The binder covered a patch on the target where an exposed β-strand near the C-terminus runs beside a helix, presenting backbone for strand pairing, several isoleucines and a scattering of charged side chains. The target was the hydrogenase maturation factor HypA from unclassified Spirochaetota, and the binder was a 71-residue minibinder that met it through its second and third strands.

Target sequence: MHEYPAVEQIVKIALRTAGEHHAKRVIAVNIAIGELTGFAEESLQFYFDIMKKETTLTDTVLNIRYITPQLKCSKCGHIFERAGRSFDCPECGGKSAPTTHGTEFFIENIEIETEE

Starting design: QQYQLNEAGANREYYIARFIRIDKKQKAKPVGWTLRIYDGKKVLYHSVAKTKKEIEKDAKIQLKKYGFKVQ

The two are predicted to dock like this:
């Protein structure tokens, strides 16, 4: 998995947002990442720490929230999080398949200081 | 107003910040103000309010709860 391009996108959006809102500095960037992306938090933090230097992000904390994958039952349509390795529907026992839930990667919000 | 720790909870800090949501079109929308109180890397309290006055009112209550005093 290539965390570098993902973090580069985070930094680009955060810097654009800081500029658009005349931020003195960015305090926090809060992102959501699906567990199915396979991104390692330590790698994301490592690249973020490198890319933020000498920018308005220099003191920014990157906070990561993970999105747990979901299955959808082909028989009854129930959506659930897998417990263990089973794809069996907890409602009806039918076969289930993964949804796209848990493949996400996006910035939820940014916290900025706007004093001159 | 400035708040400082009363006690030897030396790692506790706080901030009040502009809270900006990023929508699915990557458009930034300022939606309010946030208060965070933390101890090192650990967040002890977090809230969001629509106006600066509201978040400052919450801060007056919560900062005293977490050991800060207005100087």
């Amino acid at each position: 998995m290539h965390e570098y391009p993902a973090v580069e996108q985070i930094v680009k959006i955060a810097l654009r947002t800081a500029g658009e809102h005349h931020a003195k500095r960015v305090i926090a960037v809060n992102i959501a990442i699906g567990e199915l992306t396979g991104f390692a938090e330590e790698s994301l933090q490592f690249y973020f720490d490198i890319m933020k230097k000498e920018t308005t992000l220099t003191d920014t904390v990157l906070n990561i929230r993970y999105i747990t994958p979901q299955l959808k039952c082909s028989k009854c349509g129930h959506i659930f999080e897998r417990a263990g390795r089973s794809f069996d529907c907890p409602e009806c026992g039918g076969k289930s398949a993964p949804t796209t839930h848990g493949t996400e990667f996006f910035i939820e919000n940014i916290e900025i200081e706007t004093e001159e | 107003q400035q708040y400082q720790l009363n006690e030897a909870g030396a790692n506790r800090e706080y901030y009040i910040a502009r809270f900006i949501r990023i929508d699915k079109k990557q458009k930034a929308k300022p939606v309010g103000w946030t208060l965070r109180i933390y101890d090192g890397k650990k967040v002890l309290y977090h809230s969001v309010a629509k106006t600066k006055k509201e978040i400052e009112k919450d801060a007056k209550i919560q900062l005293k709860k977490y050991g800060f005093k207005v100087q």

All structures and outcomes here came from a computational model, and none was measured at the bench. Each variant was made from the best design so far and compared with it.

## Variant 1: Y15F

Y15F was predicted to bind about as well as the starting design. Tyr15, on the binder's second strand, had rested against target Ile27 and Glu111 and hydrogen-bonded to the glutamate. Phenylalanine, lacking the hydroxyl, lay against target Arg25 and Ile27. Binder Thr34 picked up a hydrogen bond to Glu111, which may have offset the loss. Tyr15 was retained.

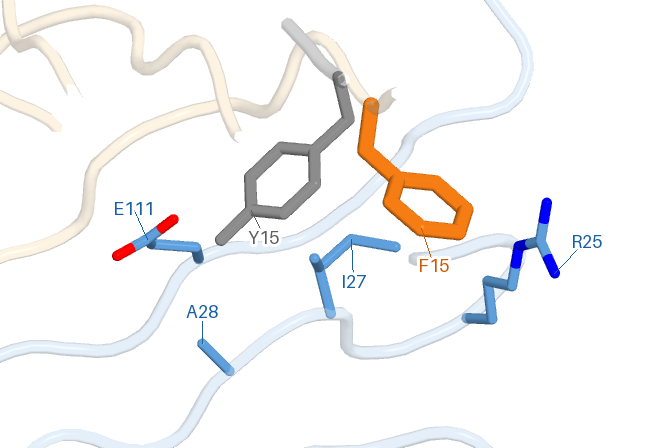
Y15F near target Arg25, Ile27 and Glu111, with the old side chain in gray, the new one in orange and target residues in blue. Throughout, dashed lines are the polar contacts of just the one model drawn; the text counts only contacts that most of the models share.

## Variant 2: R18E

R18E was expected to hurt and was dropped. Arg18, on the binder's second strand, had paired its backbone with target Ile112 and packed against that residue. The model could not place the variant reliably. One possible reason is that a new negative charge suited the glutamate-rich target strand poorly.

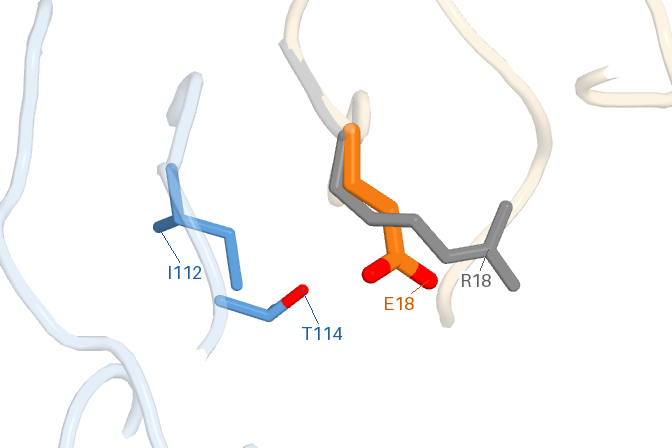
R18E beside target Ile112 and Thr114.

## Variant 3: A17S

By the model, A17S made the design less likely to bind. Binder Ala17, also on the second strand, had touched target Glu111, and the serine variant had no dependable placement. A hydroxyl here may have been shielded from water without finding a partner. Alanine stayed.

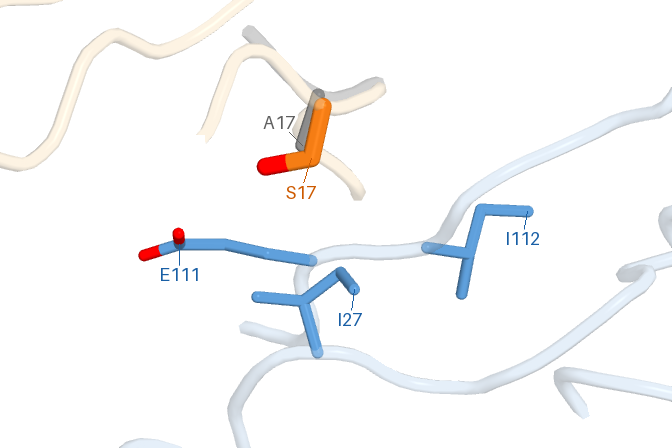
A17S with target Ile27, Glu111 and Ile112.

## Variant 4: A17L

The A17L variant was expected to be a stronger binder and became the best design so far. Where alanine had reached only target Glu111, leucine also met Ile27, Ile112 and Glu113. It probably filled a space lined by the isoleucines and the nonpolar stems of the glutamates. Glu111 also changed hydrogen-bond partners, losing binder Tyr15 and gaining binder Thr34 and His46.

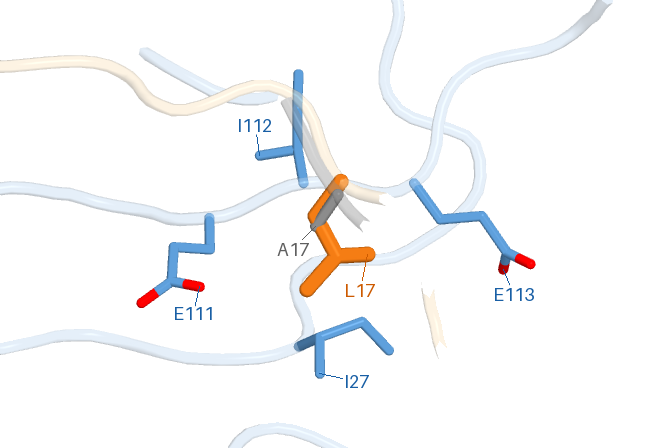
A17L among target Ile27, Glu111, Ile112 and Glu113.

## Variant 5: A28V

A28V was predicted to bind far worse and was discarded. Ala28, on the binder's third strand, had sat against Thr17 of the target helix. With valine, the model found no convincing arrangement of the complex, suggesting that there was too little room for a branched side chain.

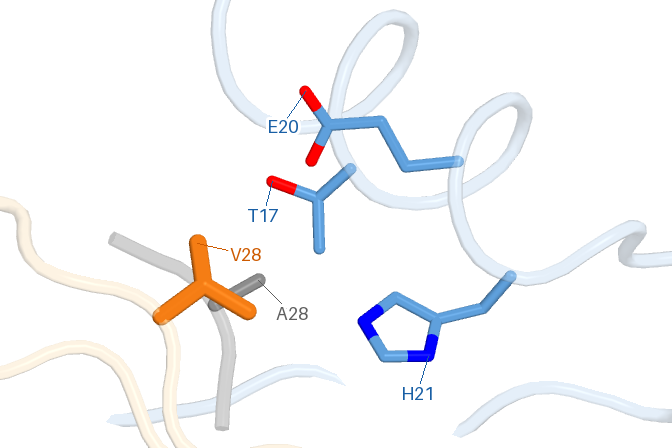
A28V facing target Thr17, Glu20 and His21.

## Variant 6: I22L+A28Y

Together, I22L+A28Y were expected to hurt badly, and neither was kept. Ile22, on the binder's second strand, had nestled against target Ile107 and Ile110 and paired its backbone with Glu108. Leucine only grazed Ile107 and Glu108.

Binder Tyr28 reached target Ile13, Thr17 and Ile107, with hydrogen bonds from its own backbone to His21 and to the backbone of Ile107. Meanwhile, binder Gln26 lost its hold on target Ile13 and Arg16. The ring may have won its contacts by displacing its neighbours, although the effects of the two replacements could not be separated.

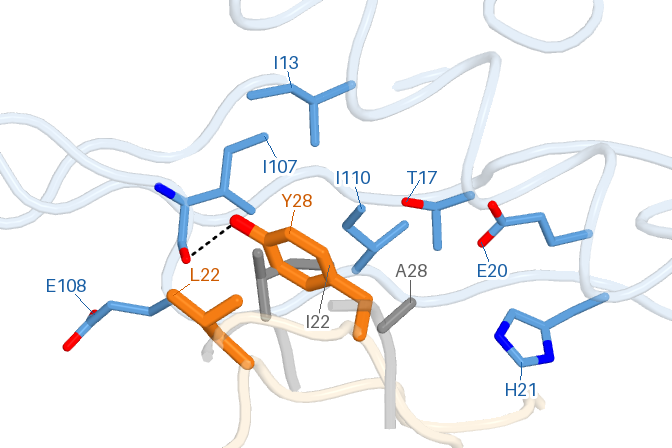
I22L+A28Y with target Ile13, Thr17, His21, Ile107, Glu108 and Ile110.

## Variant 7: L17I+H46Y

The model made L17I+H46Y much less likely to bind, so the pair was set aside. Binder Leu17 had occupied the space by target Ile27, and His46, on the binder's fourth strand, had hydrogen-bonded to target Glu111. The new complex was too uncertain to read, and this variant alone could not show which replacement was responsible.

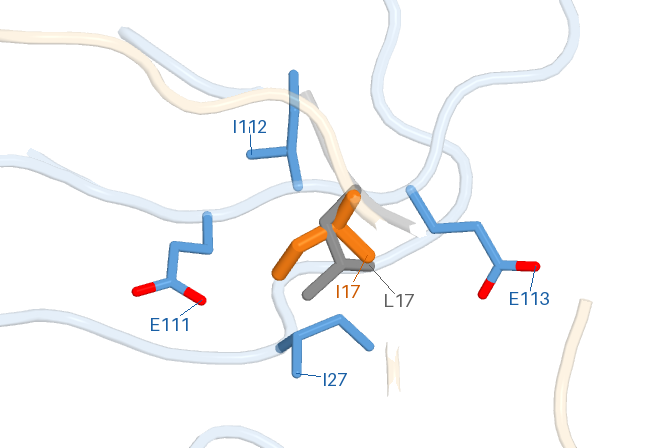
L17I near target Ile27, Glu111, Ile112 and Glu113.

## Variant 8: A28K+Y38H

A28K+Y38H was expected to be a weaker binder and was not carried forward. Binder Lys28 gave up alanine's contact with target Thr17 and came close to target Arg16, where the positive charges probably repelled. Binder Gln26 lost target Ile13 and Arg16, and Thr17 now touched binder Ile22 in place of Ile20. At position 38 on the binder's third strand, tyrosine and histidine alike only brushed target Ile27 and Val61. Lysine was thus the likelier cause, though it was not tested alone.

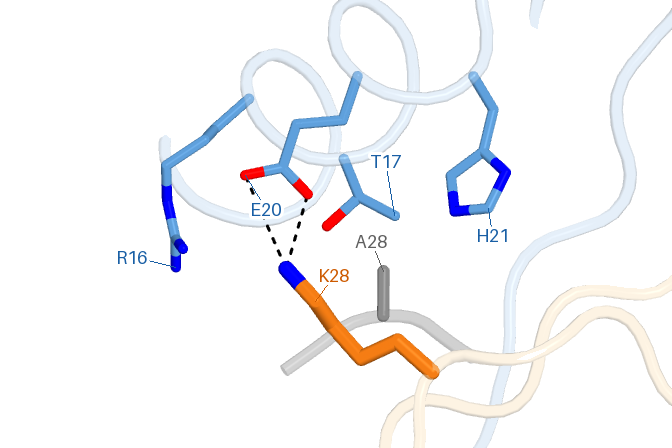
A28K beside target Arg16, Thr17, Glu20 and His21.

## Variant 9: L17F

With L17F, binding was predicted to be far worse. Leucine had fitted between target Ile27 and the stretch from Glu111 to Glu113, whereas the phenylalanine variant could not be positioned with any certainty. A rigid ring was plausibly too large for that space. Leucine remained.

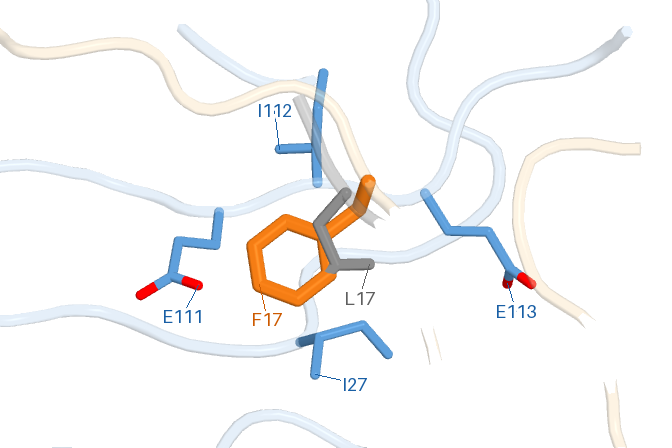
L17F laid onto the earlier design's pose, with target Ile27, Glu111, Ile112 and Glu113.

## Variant 10: L5P+Q26N

L5P+Q26N was expected to help, and both replacements joined A17L in the best design so far. Position 5, on the binder's first strand, made no lasting contact with the target as leucine or proline. On the third strand, the shorter Asn26 did what glutamine had done, lying against target Ile13 and hydrogen-bonding through its backbone to Arg16. The contacts did not explain the gain, and neither replacement could be credited alone.

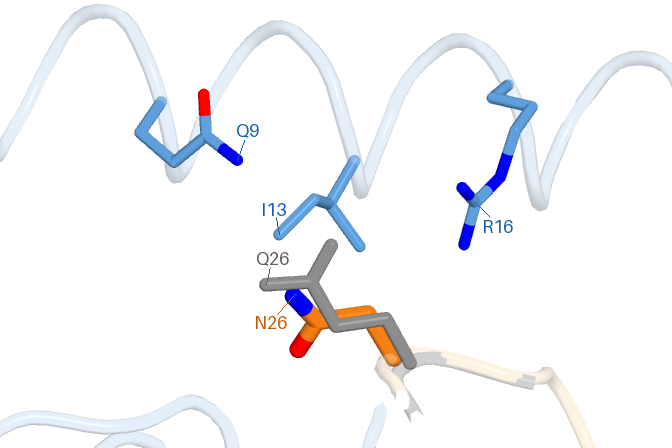
Q26N next to target Gln9, Ile13 and Arg16.

## Variant 11: L17A

The reversion L17A was predicted to bind worse and was not adopted. Alanine again touched only target Glu111, giving up Ile27, Ile112 and Glu113. Binder Tyr15 regained its hydrogen bond to Glu111 while binder Thr34 lost its own. This near reversal of variant 4 supported the idea that leucine's reach mattered.

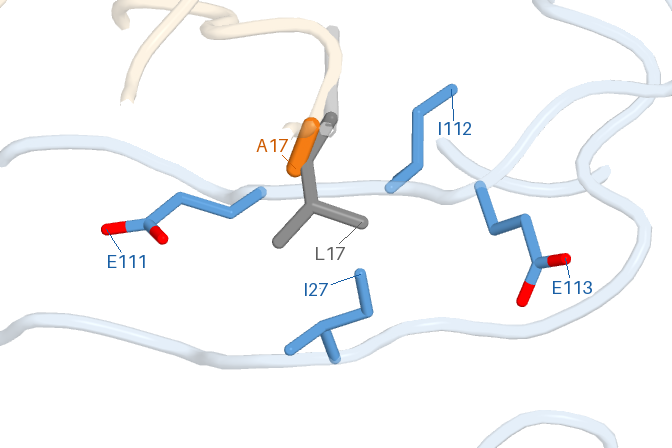
L17A with target Ile27, Glu111, Ile112 and Glu113.

## Variant 12: L17I

On its own, L17I was expected to give a much weaker binder, so leucine stayed. Isoleucine still met target Ile27 and Glu111 but missed Ile112 and Glu113. Binder Thr34 lost both its packing and its hydrogen bond with Glu111, although binder Arg18 gained a contact with target Thr114. Because isoleucine matches leucine in size yet fared worse than alanine, its branch next to the backbone probably disturbed the local fit. L17I could therefore have accounted for the outcome of variant 7.

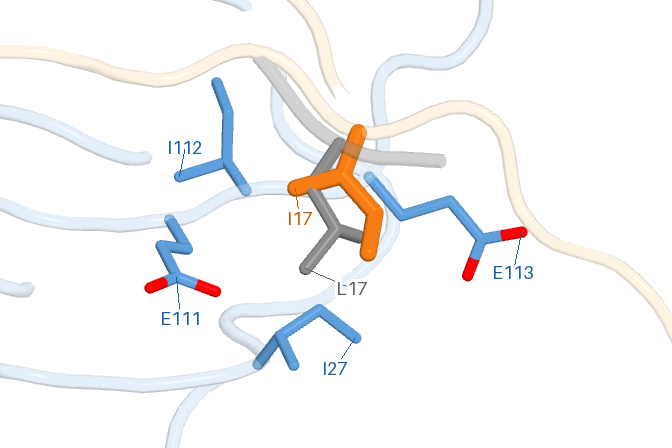
L17I among target Ile27, Glu111, Ile112 and Glu113.

## Variant 13: A28Q

A28Q left the design far less likely to bind, by the model, and was rejected. Glutamine hydrogen-bonded to target Glu20 and His21 but lost alanine's contact with Thr17, while binder Lys24 gained one with target Phe106. Surface hydrogen bonds compete with water, and these apparently did not make up for a small residue's close fit against the helix.

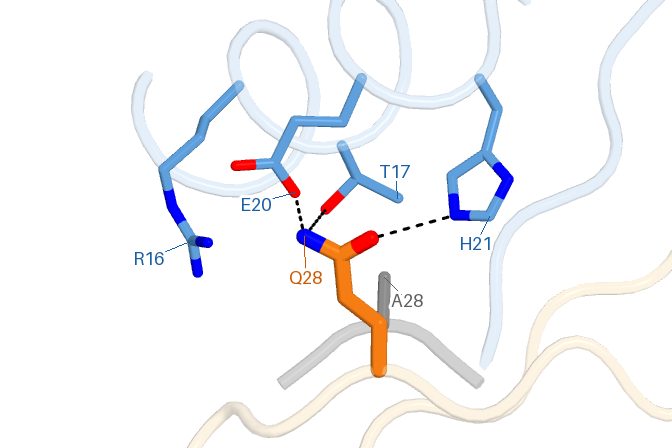
A28Q facing target Arg16, Thr17, Glu20 and His21.

## Variant 14: R18T

R18T was predicted to bind worse, and arginine was retained. Threonine preserved both the backbone pairing and the packing with target Ile112, so the contacts offered no explanation. As with R18E, the cost may have come from removing a positive charge near an acidic stretch of the target.

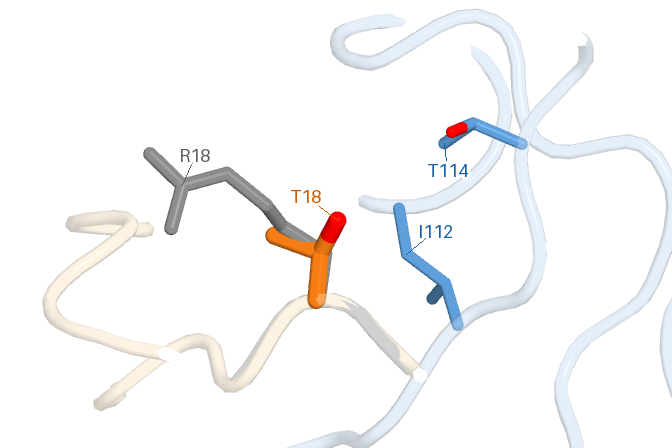
R18T beside target Ile112 and Thr114.

## Variant 15: T34S

The T34S variant was predicted to bind better and became the best design so far. Thr34, on the binder's third strand, had both pressed against target Glu111 and hydrogen-bonded to it, and serine kept only the hydrogen bond. Removing the methyl group may have eased crowding around the glutamate, though the contacts alone did not establish this.

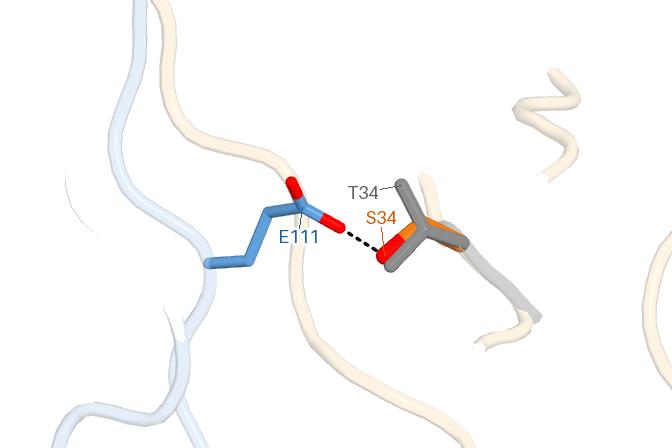
T34S next to target Glu111.

## Variant 16: P30Y+Y38V

P30Y+Y38V, both on the binder's third strand, was expected to hurt and was not kept. Pro30 had rested on target His21, and Tyr38 had skimmed target Ile27 and Val61, but neither new residue held a consistent contact. Binder Ala28 also lost target Thr17, and binder Arg36 stopped packing against target Glu111. New contacts from binder Arg18 to target Thr114 and binder Lys24 to target Phe106 evidently did not compensate. Losing the proline may have loosened the fit against the helix, but its effect was not isolated.

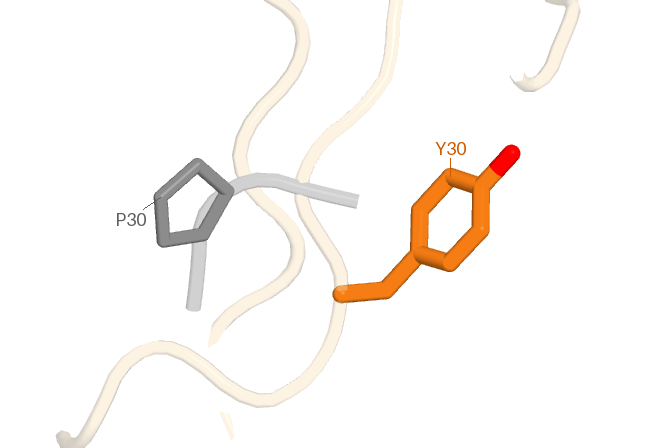
P30Y with the old binder laid onto the new pose and no target residue near enough to be drawn.

## The resulting design

The best design overall was variant 15, carrying L5P+A17L+Q26N+T34S. It was predicted to bind far better than the starting design. Its interface was modelled with confidence and included a salt bridge, absent at the start, between Lys52 on the binder's helix and target Glu116.

Final design: QQYQPNEAGANREYYILRFIRIDKKNKAKPVGWSLRIYDGKKVLYHSVAKTKKEIEKDAKIQLKKYGFKVQ

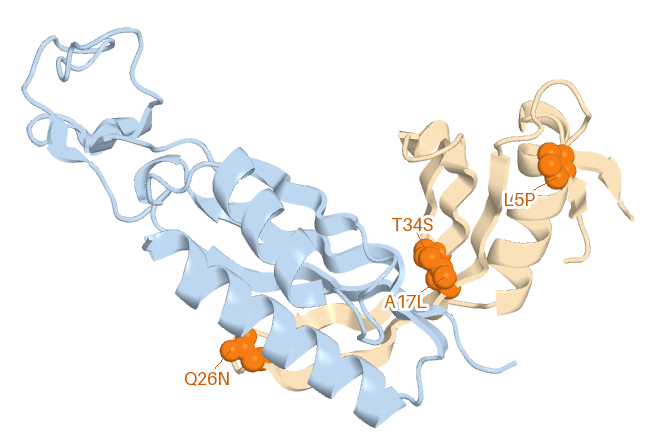
The whole final complex, with the target in pale blue, the binder in pale orange and side chains that differ from the start as orange spheres.

## What this target wants from a binder

The predictions favored a binder strand paired with the target's exposed strand, through backbone hydrogen bonds from binder Arg18, Ile20 and Ile22 to target Ile112, Ile110 and Glu108, respectively. Binder Phe19, Ile20 and Ile22 supplied nonpolar packing, though none was varied alone. Leucine was preferred at binder position 17, where alanine fell short, serine did worse than alanine, and isoleucine and phenylalanine were strongly disfavored. At position 18, arginine beat both glutamate and threonine.

Around target Glu111, the favored design placed polar partners: binder Ser34, which did better than threonine, His46, and Arg36 with its salt bridge. Binder position 15 accepted tyrosine or phenylalanine in the starting design.

Against the target helix, the predictions favored compact side chains, with binder Ala28 on Thr17 and, on weaker evidence from paired replacements, Asn26 on Ile13 and Pro30 on His21. Every variant that enlarged binder position 28 was predicted to bind worse, even when it added hydrogen bonds. The main things to avoid were bulk at that position, a β-branched or aromatic side chain at position 17, and the loss of arginine at position 18.